The target was an RNA-binding protein from an unclassified Burkholderia, and the sequence used may represent just one of its domains.

Target sequence: MSDQTMPGVPGMVSIGRNTAMRLMIGNLPPDTSDEDLREFVNKYMPVEFASITHIDVEGEHPSVLLEVCGAEHVLLAEMQRRFHHLYWKGCELTAHVMLFSE

The binder was a 113-residue nanobody (VHH), numbered sequentially along its chain rather than by an antibody scheme.

Starting design: EVQLVESGGGVVQPGGSLRLSCVASRITVRSYAMAWYRQTPGNQRDWLATISLDDSTTYADSVKGRFTVSRDNAKNTVYLQMNSLRPEDTALYYCRDGARGYWGQGTLVTVSS

Predicted starting complex, target first:
Amino acid sequence: MSDQTMPGVPGMVSIGRNTAMRLMIGNLPPDTSDEDLREFVNKYMPVEFASITHIDVEGEHPSVLLEVCGAEHVLLAEMQRRFHHLYWKGCELTAHVMLFSE
Amino acid sequence: EVQLVESGGGVVQPGGSLRLSCVASRITVRSYAMAWYRQTPGNQRDWLATISLDDSTTYADSVKGRFTVSRDNAKNTVYLQMNSLRPEDTALYYCRDGARGYWGQGTLVTVSS
Repeated sequence: MSDQTMPGVPGMVSIGRNTAMRLMIGNLPPDTSDEDLREFVNKYMPVEFASITHIDVEGEHPSVLLEVCGAEHVLLAEMQRRFHHLYWKGCELTAHVMLFSE
Repeated sequence: EVQLVESGGGVVQPGGSLRLSCVASRITVRSYAMAWYRQTPGNQRDWLATISLDDSTTYADSVKGRFTVSRDNAKNTVYLQMNSLRPEDTALYYCRDGARGYWGQGTLVTVSS
């Protein structure tokens, strides 16, 4: 049973250490769907998502936390570089690589 | 329906070179970012290289300096030139499109003495 791979915060299983690296994209349009996000990201960087977590930060600017399958830090850094300050659907996005100390 | 067909894999000695091809149908490779991945048994696909819409390229650290991604828009094809091959490069190699995220069937590269 593979449900030990990062469920929700799947996370207590160390399988796929590369899935511990995440990218936060912020200042998204309201009601951004997972499918819109996949299409947008893949156009610029063809990746497979392990998860998409919607984050309500205080304030009115929704964010998502993306886990990318098979990723190295250089891939996420390049995604950060491409998406930070990118204009999409009327919004200027933010993007930050999130590293976890494990 | 989008199809990606990888070819050019084979058996090669360490230090050797191969060029992989990914021929696309029903999408235009010029209009989307395209990527190469590889997979060994029991593991997920690992990202290797991406060629972006503006032809800029990005590489995984394990292949930077040895592999080069490029495309030929007239042939609707993306290439992966692999030099200085090592036994750890043995894998099934896939391309992935930025339009719908399809994968090809893969082409096998075996690096062995």

The site on the target comprised helical residues E39, N42, K43, Y44, V74, L75, E78, R81 and R82, and loop residues M45, P46, V47, E48 and E72. It thus combined nonpolar patches with charges of both signs. The starting nanobody met it with all three CDR loops and part of its framework. All structures and binding effects described here were computed, and none was measured. Each step was made on the best design so far and compared with it.

## Step 1: A33P + D54N

In CDR1, A33 formed a backbone-to-backbone hydrogen bond with target K43 and lay against target Y44 and P46, while D54 in CDR2 only grazed target R82. The double replacement was predicted to bind far worse, and no reliable complex was obtained. Proline lacks a backbone NH and may have disrupted the pairing with K43, but D54N also removed a negative charge near an arginine, so the effects could not be separated.

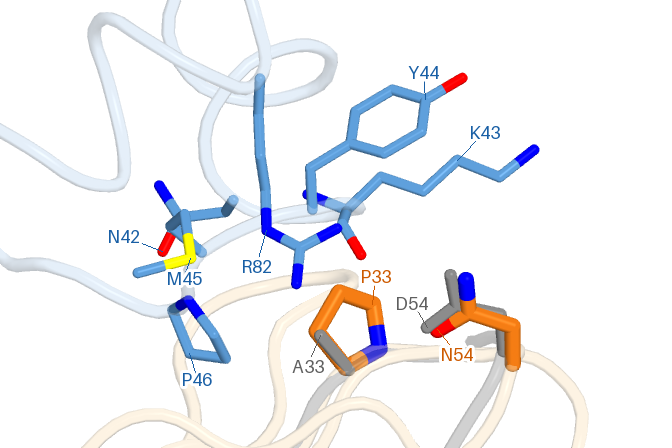
A33P + D54N laid onto the earlier pose near target N42 to P46 and R82, with old side chains in gray, new ones in orange and target residues in blue. In every panel, a dashed line is a polar contact in that particular model; the description keeps to bonds found in a majority of the models.

## Step 2: A33S

A33, which sat against target K43, Y44 and P46, was next replaced with serine alone. This was predicted to be tolerated, with about the same affinity, and the starting design was kept. S33 preserved the alanine's contacts and added hydrogen bonds to the backbone of target K43 and Y44. These may only have offset the cost of taking a hydroxyl out of water.

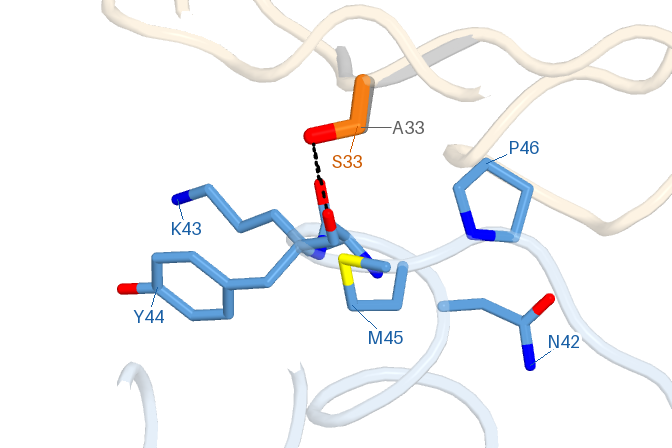
A33S with target residues N42 to P46.

## Step 3: S31R + A99P

S31 in CDR1 brushed target K43, and A99 in CDR3 had no consistent contact with the target. Replacing both was expected to hurt greatly, and the variant could not be placed with confidence. Such sparse contacts did not explain the loss, although arginine could have repelled K43 or proline could have distorted CDR3.

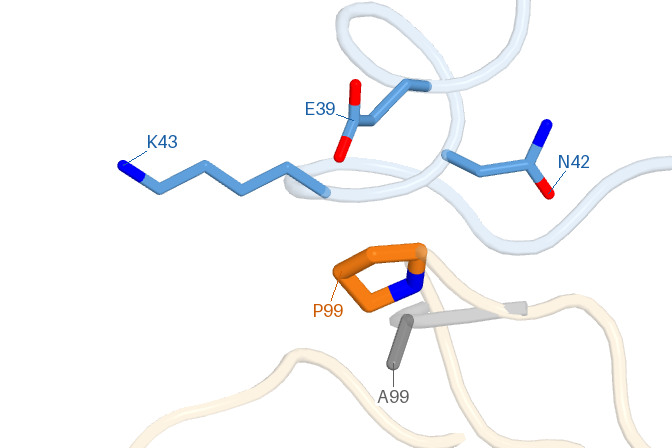
A99P with target E39, N42 and K43.

## Step 4: S52A

The CDR2 residue S52 made a hydrogen bond with target R82. With alanine in its place, predicted affinity increased, and this variant became the best design so far. A52 kept only marginal contact with R82, but binder R100 in CDR3 gained a salt bridge with target E39. The serine's bond was apparently dispensable, and a smaller, nonpolar residue may have let the loops settle more favorably.

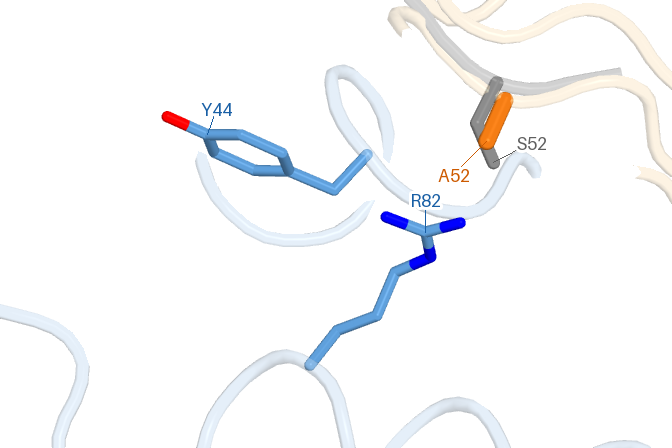
S52A with target Y44 and R82.

## Step 5: R96G

R96, at the base of CDR3, lay along target P46, V47 and E48 and hydrogen-bonded to the V47 backbone. The glycine variant was predicted to bind far worse and had no dependable pose. Glycine probably left this stretch of target loop uncovered and may also have loosened CDR3.

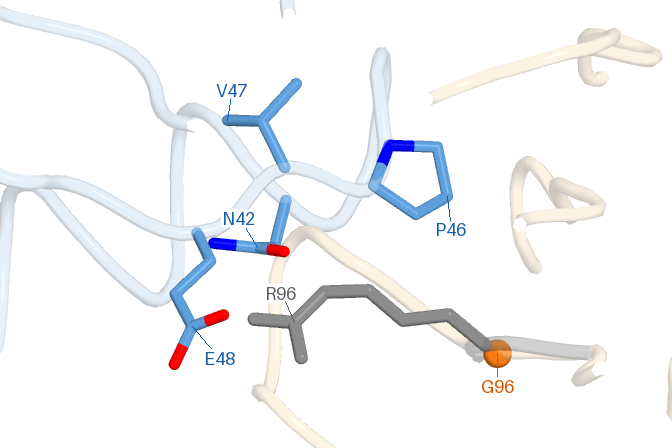
R96G laid onto the earlier pose, with target N42, P46, V47 and E48.

## Step 6: T58S

In CDR2, T58 rested against target E78. Removing its methyl group was expected to hurt, and threonine was retained. S58 hardly reached E78, and the salt bridge from binder R100 to target E39 disappeared. In this pose, the methyl group probably helped maintain contact with the target helix.

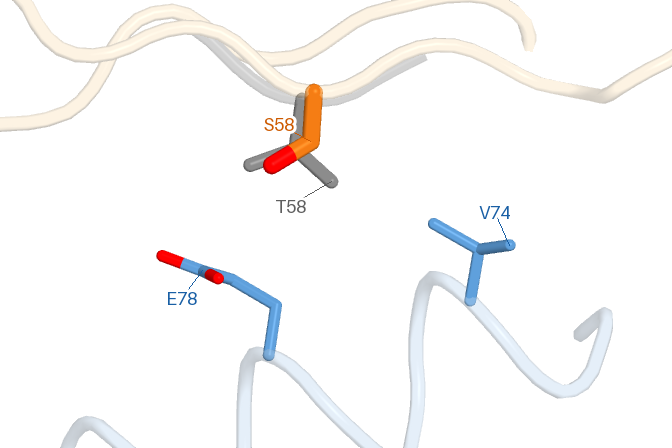
T58S with target V74 and E78.

## Step 7: S31R + R100E

S31 lay at the fringe of target K43, whereas R100 formed salt bridges with target E35 and E39. The pair of replacements was predicted to be severely damaging, and no credible complex emerged. Placing a glutamate opposite two others was a plausible cause. However, S31R was also present in step 3 and was never tested alone, so it could have contributed both times.

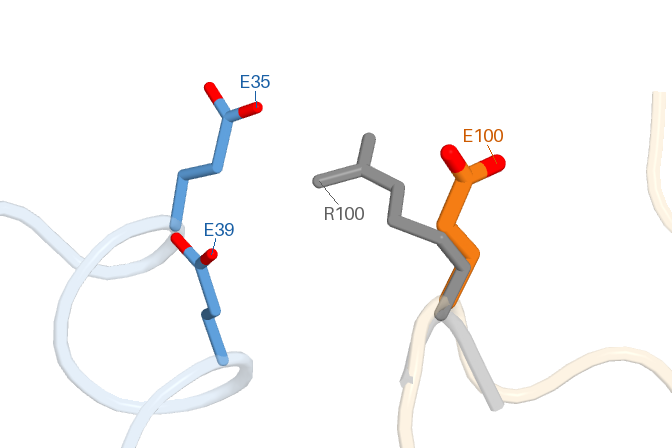
R100E with target E35 and E39.

## Step 8: R96I

Isoleucine replaced R96, the CDR3 residue that covered target P46 to E48 and bonded to the V47 backbone. Predicted affinity decreased sharply, and the binding pose was uncertain. Together with step 5, this suggested that nonpolar bulk could not substitute for the reach and hydrogen-bonding ability of arginine.

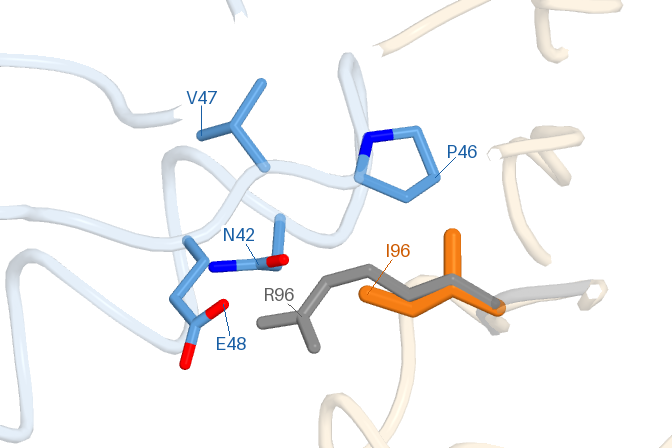
R96I laid onto the earlier pose, with target N42, P46, V47 and E48.

## Step 9: Y59K

Y59, at the end of CDR2, made only glancing contact with target V74. The lysine variant was predicted to bind about equally well and was not carried forward. K59 was just as peripheral, which probably explained the indifference. The salt bridge between binder R100 and target E39 was lost, suggesting that this bond was not essential.

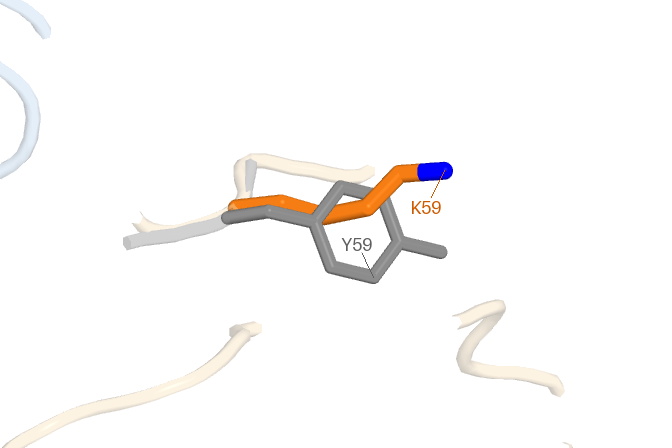
Y59K, with no target residue near enough to be drawn.

## Step 10: A52I

A52, which only skimmed target R82, was enlarged to isoleucine. This was expected to hurt substantially, and no trustworthy pose was found. The branched side chain may have been too large for the space between CDR2 and the target.

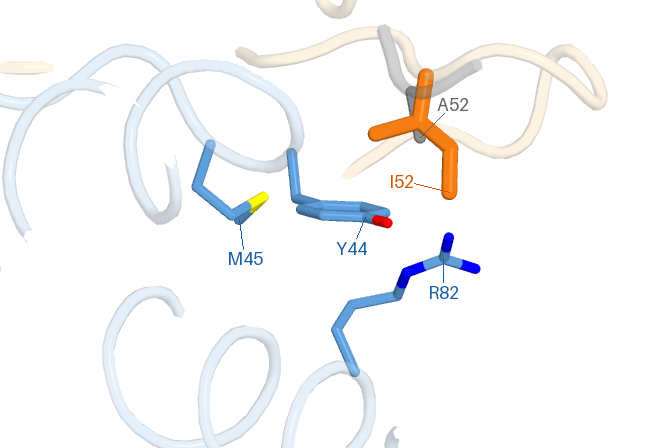
A52I with target Y44, M45 and R82.

## Step 11: L53H + T58S

Both replacements fell in CDR2, where L53 lay against target K43 and Y44, and T58 against target E78. The variant was predicted to bind far better and became the best design so far, now carrying S52A + L53H + T58S.

The nanobody shifted on the target. H53 still nestled against K43 and Y44, but added a backbone-to-backbone hydrogen bond with K43 and a hydrogen bond with Y44. S58 both touched and hydrogen-bonded to E78. In CDR1, Y32 gained contact with target N42, while A33 moved its backbone bond from target K43 to N42 and reached target M45. Framework residues Y37 and W47 lost their bonds to the backbone of target P46 and G70, respectively.

Histidine offers both a flat ring and polar atoms, which may have suited the neighboring target tyrosine. Since T58S alone was predicted to hurt in step 6, the gain probably came from L53H or from the combination, but L53H was not tested alone.

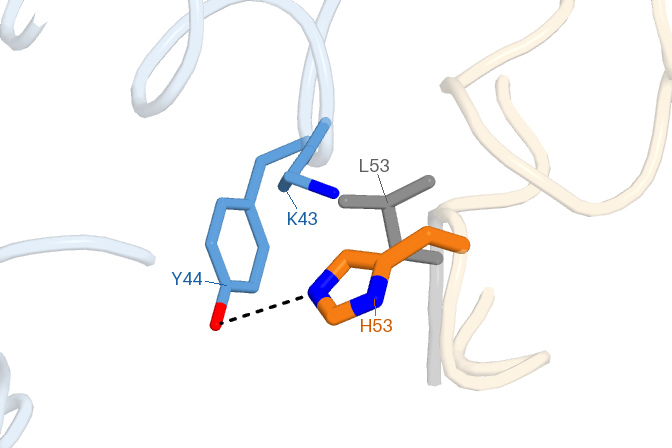
L53H with target K43 and Y44, the old binder laid onto the new pose.

## Step 12: Y32I

Y32 in CDR1 now hydrogen-bonded to target E39 and lay across target E39, N42 and K43. With isoleucine there, predicted affinity decreased steeply. I32 made no lasting contact, the pose moved, and binder A33 lost its bond to target N42 and its contact with M45. The shorter side chain apparently could not span this polar face of the helix.

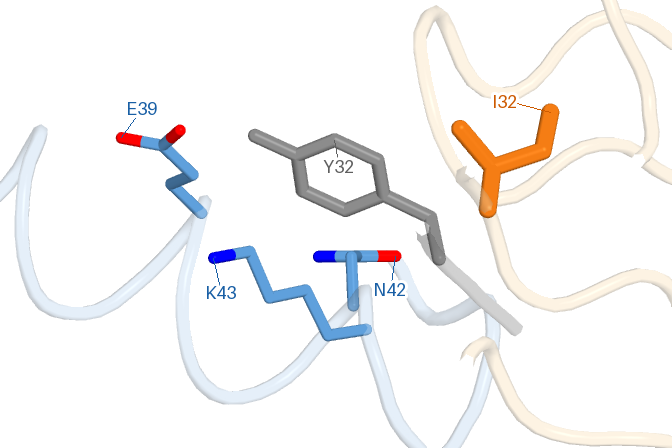
Y32I with target E39, N42 and K43.

## Step 13: A33G

A33 paired its backbone with that of target N42 and fitted against target Y44, M45 and P46. Trimming it to glycine was predicted to be highly damaging. G33 formed backbone bonds with both N42 and K43 but lost the close packing, and binder Y32 withdrew from those two target residues. As serine had been tolerated in the earlier pose, the position seemed to need a small side chain to fill the space, which an extra hydrogen bond could not replace.

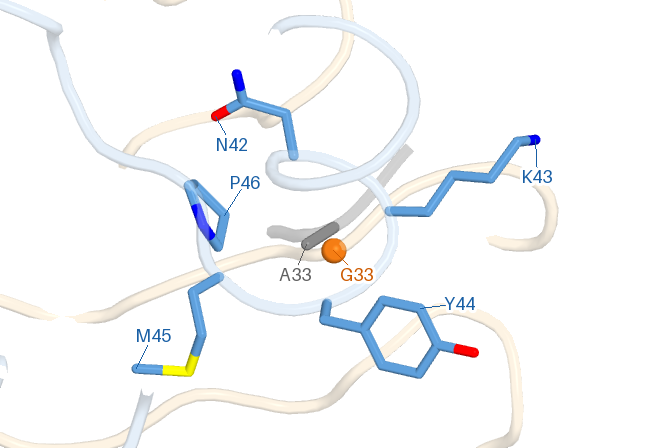
A33G with target residues N42 to P46.

## Step 14: Y32L + S58R

Y32 contacted target E39, N42 and K43, with a hydrogen bond to E39, and S58 touched and hydrogen-bonded to target E78. The double variant was predicted to bind much worse, with no well-defined pose. Losing the tyrosine could have been enough, given step 12, so the effect of an arginine opposite E78 remained unknown.

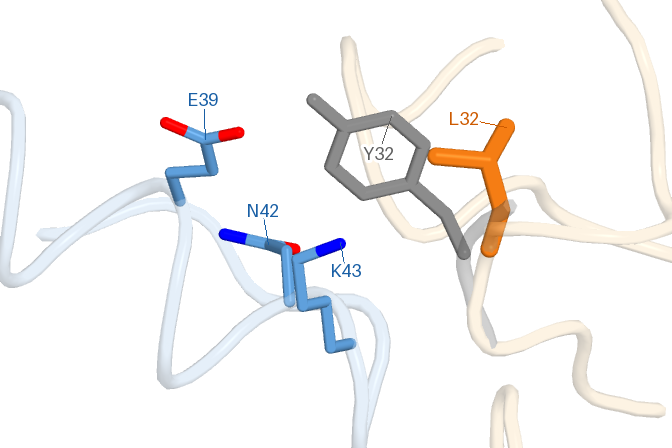
Y32L laid onto the earlier pose, with target E39, N42 and K43.

## Step 15: M34L + R96L

M34 in CDR1 made slight contact with target P46, and R96 rested against the same proline. Replacing both with leucine was expected to hurt considerably. L34 remained marginal, and L96 touched target P46 and V47, but binder Y32 lost contact with target N42 and K43, and binder A33 lost its bond to N42. The result fitted a preference for arginine at position 96, although a contribution from M34L could not be excluded.

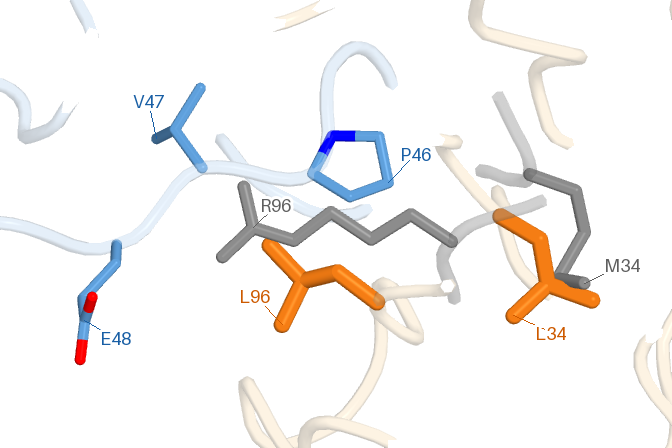
M34L + R96L with target P46, V47 and E48.

## Step 16: Y32F

This replacement removed only the hydroxyl of Y32, which lay over target E39, N42 and K43 and hydrogen-bonded to E39. Predicted affinity decreased greatly. F32 kept no stable contact with the target, suggesting that a ring alone was insufficient and that the hydroxyl helped hold it against these polar residues.

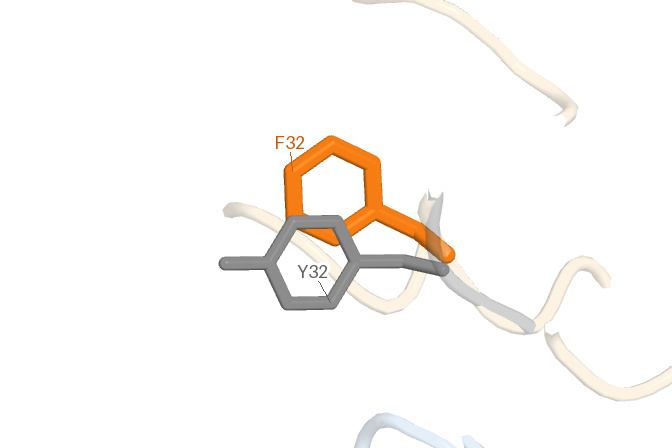
Y32F, with the old binder laid onto the new pose and no target residue close enough to be drawn.

## Step 17: H53P

H53 lay against target K43 and Y44, bonding to the backbone of the first and also to the second. Proline was predicted to be very damaging here. P53 had no persistent contact, the nanobody shifted, and binder Y32 and A33 lost contacts around target N42. Binder Y37 and D61 regained hydrogen bonds seen in the starting design, though D61 again approached the like-charged target E72. Lacking both a backbone NH and a polar side chain, proline probably could not anchor CDR2.

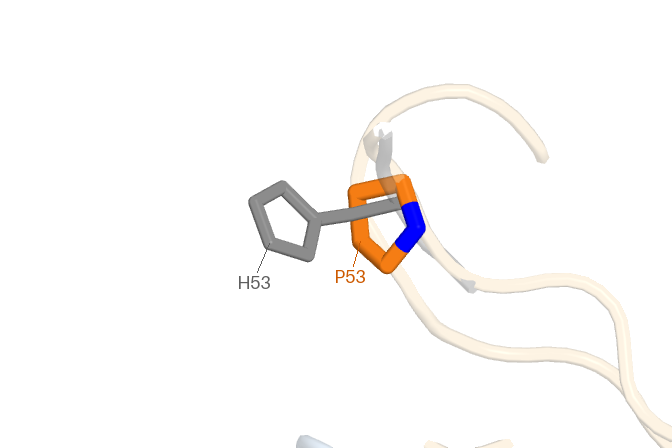
H53P, with the old binder laid onto the new pose and no target residue within drawing range.

## Step 18: A52I

This replacement was repeated in the pose reached at step 11, where A52 sat against target Y44. The variant was again predicted to bind far worse. I52 still touched Y44, but binder Y32 lost contact with target N42 and K43, and binder A33 lost its bond to N42. The extra bulk may have wedged the neighboring CDR1 away from the helix.

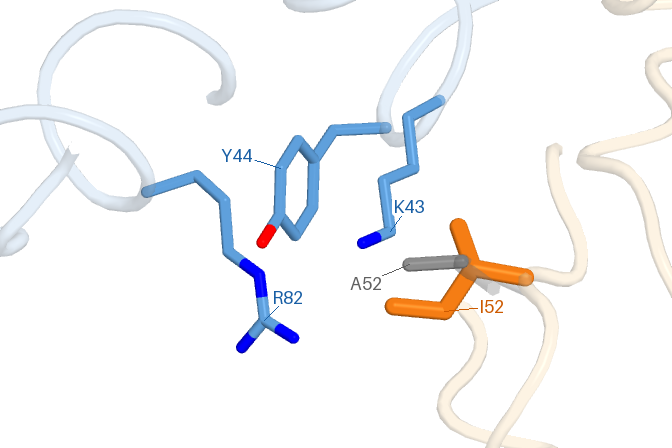
A52I with target K43, Y44 and R82.

## Step 19: S56W

S56 in CDR2 formed a hydrogen bond with target R82. Tryptophan was predicted to be advantageous, and the replacement was kept. W56 lay against target E78 and R82, while binder S58 lost its hydrogen bond to E78. Indole rings can stack on arginine and cover the aliphatic parts of charged side chains, and this broader contact probably outweighed the two lost bonds.

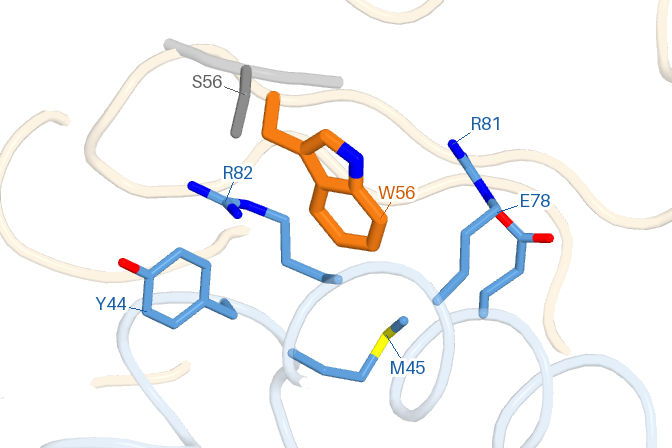
S56W with target Y44, M45, E78, R81 and R82.

## Resulting design

The best design overall carried S52A + L53H + S56W + T58S, all in CDR2. It was predicted to bind far better than the starting nanobody, and its interface was modelled with confidence.

Final sequence: EVQLVESGGGVVQPGGSLRLSCVASRITVRSYAMAWYRQTPGNQRDWLATIAHDDWTSYADSVKGRFTVSRDNAKNTVYLQMNSLRPEDTALYYCRDGARGYWGQGTLVTVSS

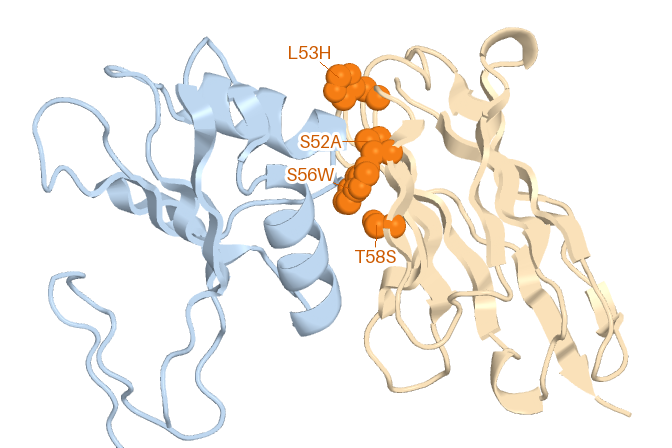
The whole final complex, with the target in pale blue, the binder in pale orange and side chains that differ from the start as orange spheres.

## What the predictions favored

The predictions favored a binder fitted closely along target E39 and N42 to P46. Position 32 called for tyrosine, although its hydrogen bond to E39 was not among the final contacts. Position 33 needed a small side chain, with a backbone free to pair with target N42 or K43. Alanine at 52 fitted against target Y44, and histidine at 53, introduced together with serine at 58, lay against K43 and Y44. Arginine at 96, covering target P46 and bonding to the loop backbone, was preferred in every comparison.

On the other target helix, the predictions favored a broad aromatic residue at 56 over E78 and R82. Binder D54 formed a salt bridge with R82, and the preference for serine or threonine at 58 depended on context. Binder A35, W47 and T50 supplied further contact with target M45, P46, V74 and L75, but were never varied. Binder D46 remained close to the like-charged target E72, and its replacement was also untested.

The changes to avoid were bulk at 52, glycine at 33, proline at 53, and loss of the tyrosine at 32 or the arginine at 96. Proline at 33 or 99, arginine at 31 and glutamate at 100 were suspect, but appeared only in pairs. Overall, close packing and an undisturbed fit around target N42 to P46 seemed to matter more to predicted affinity than the number of hydrogen bonds.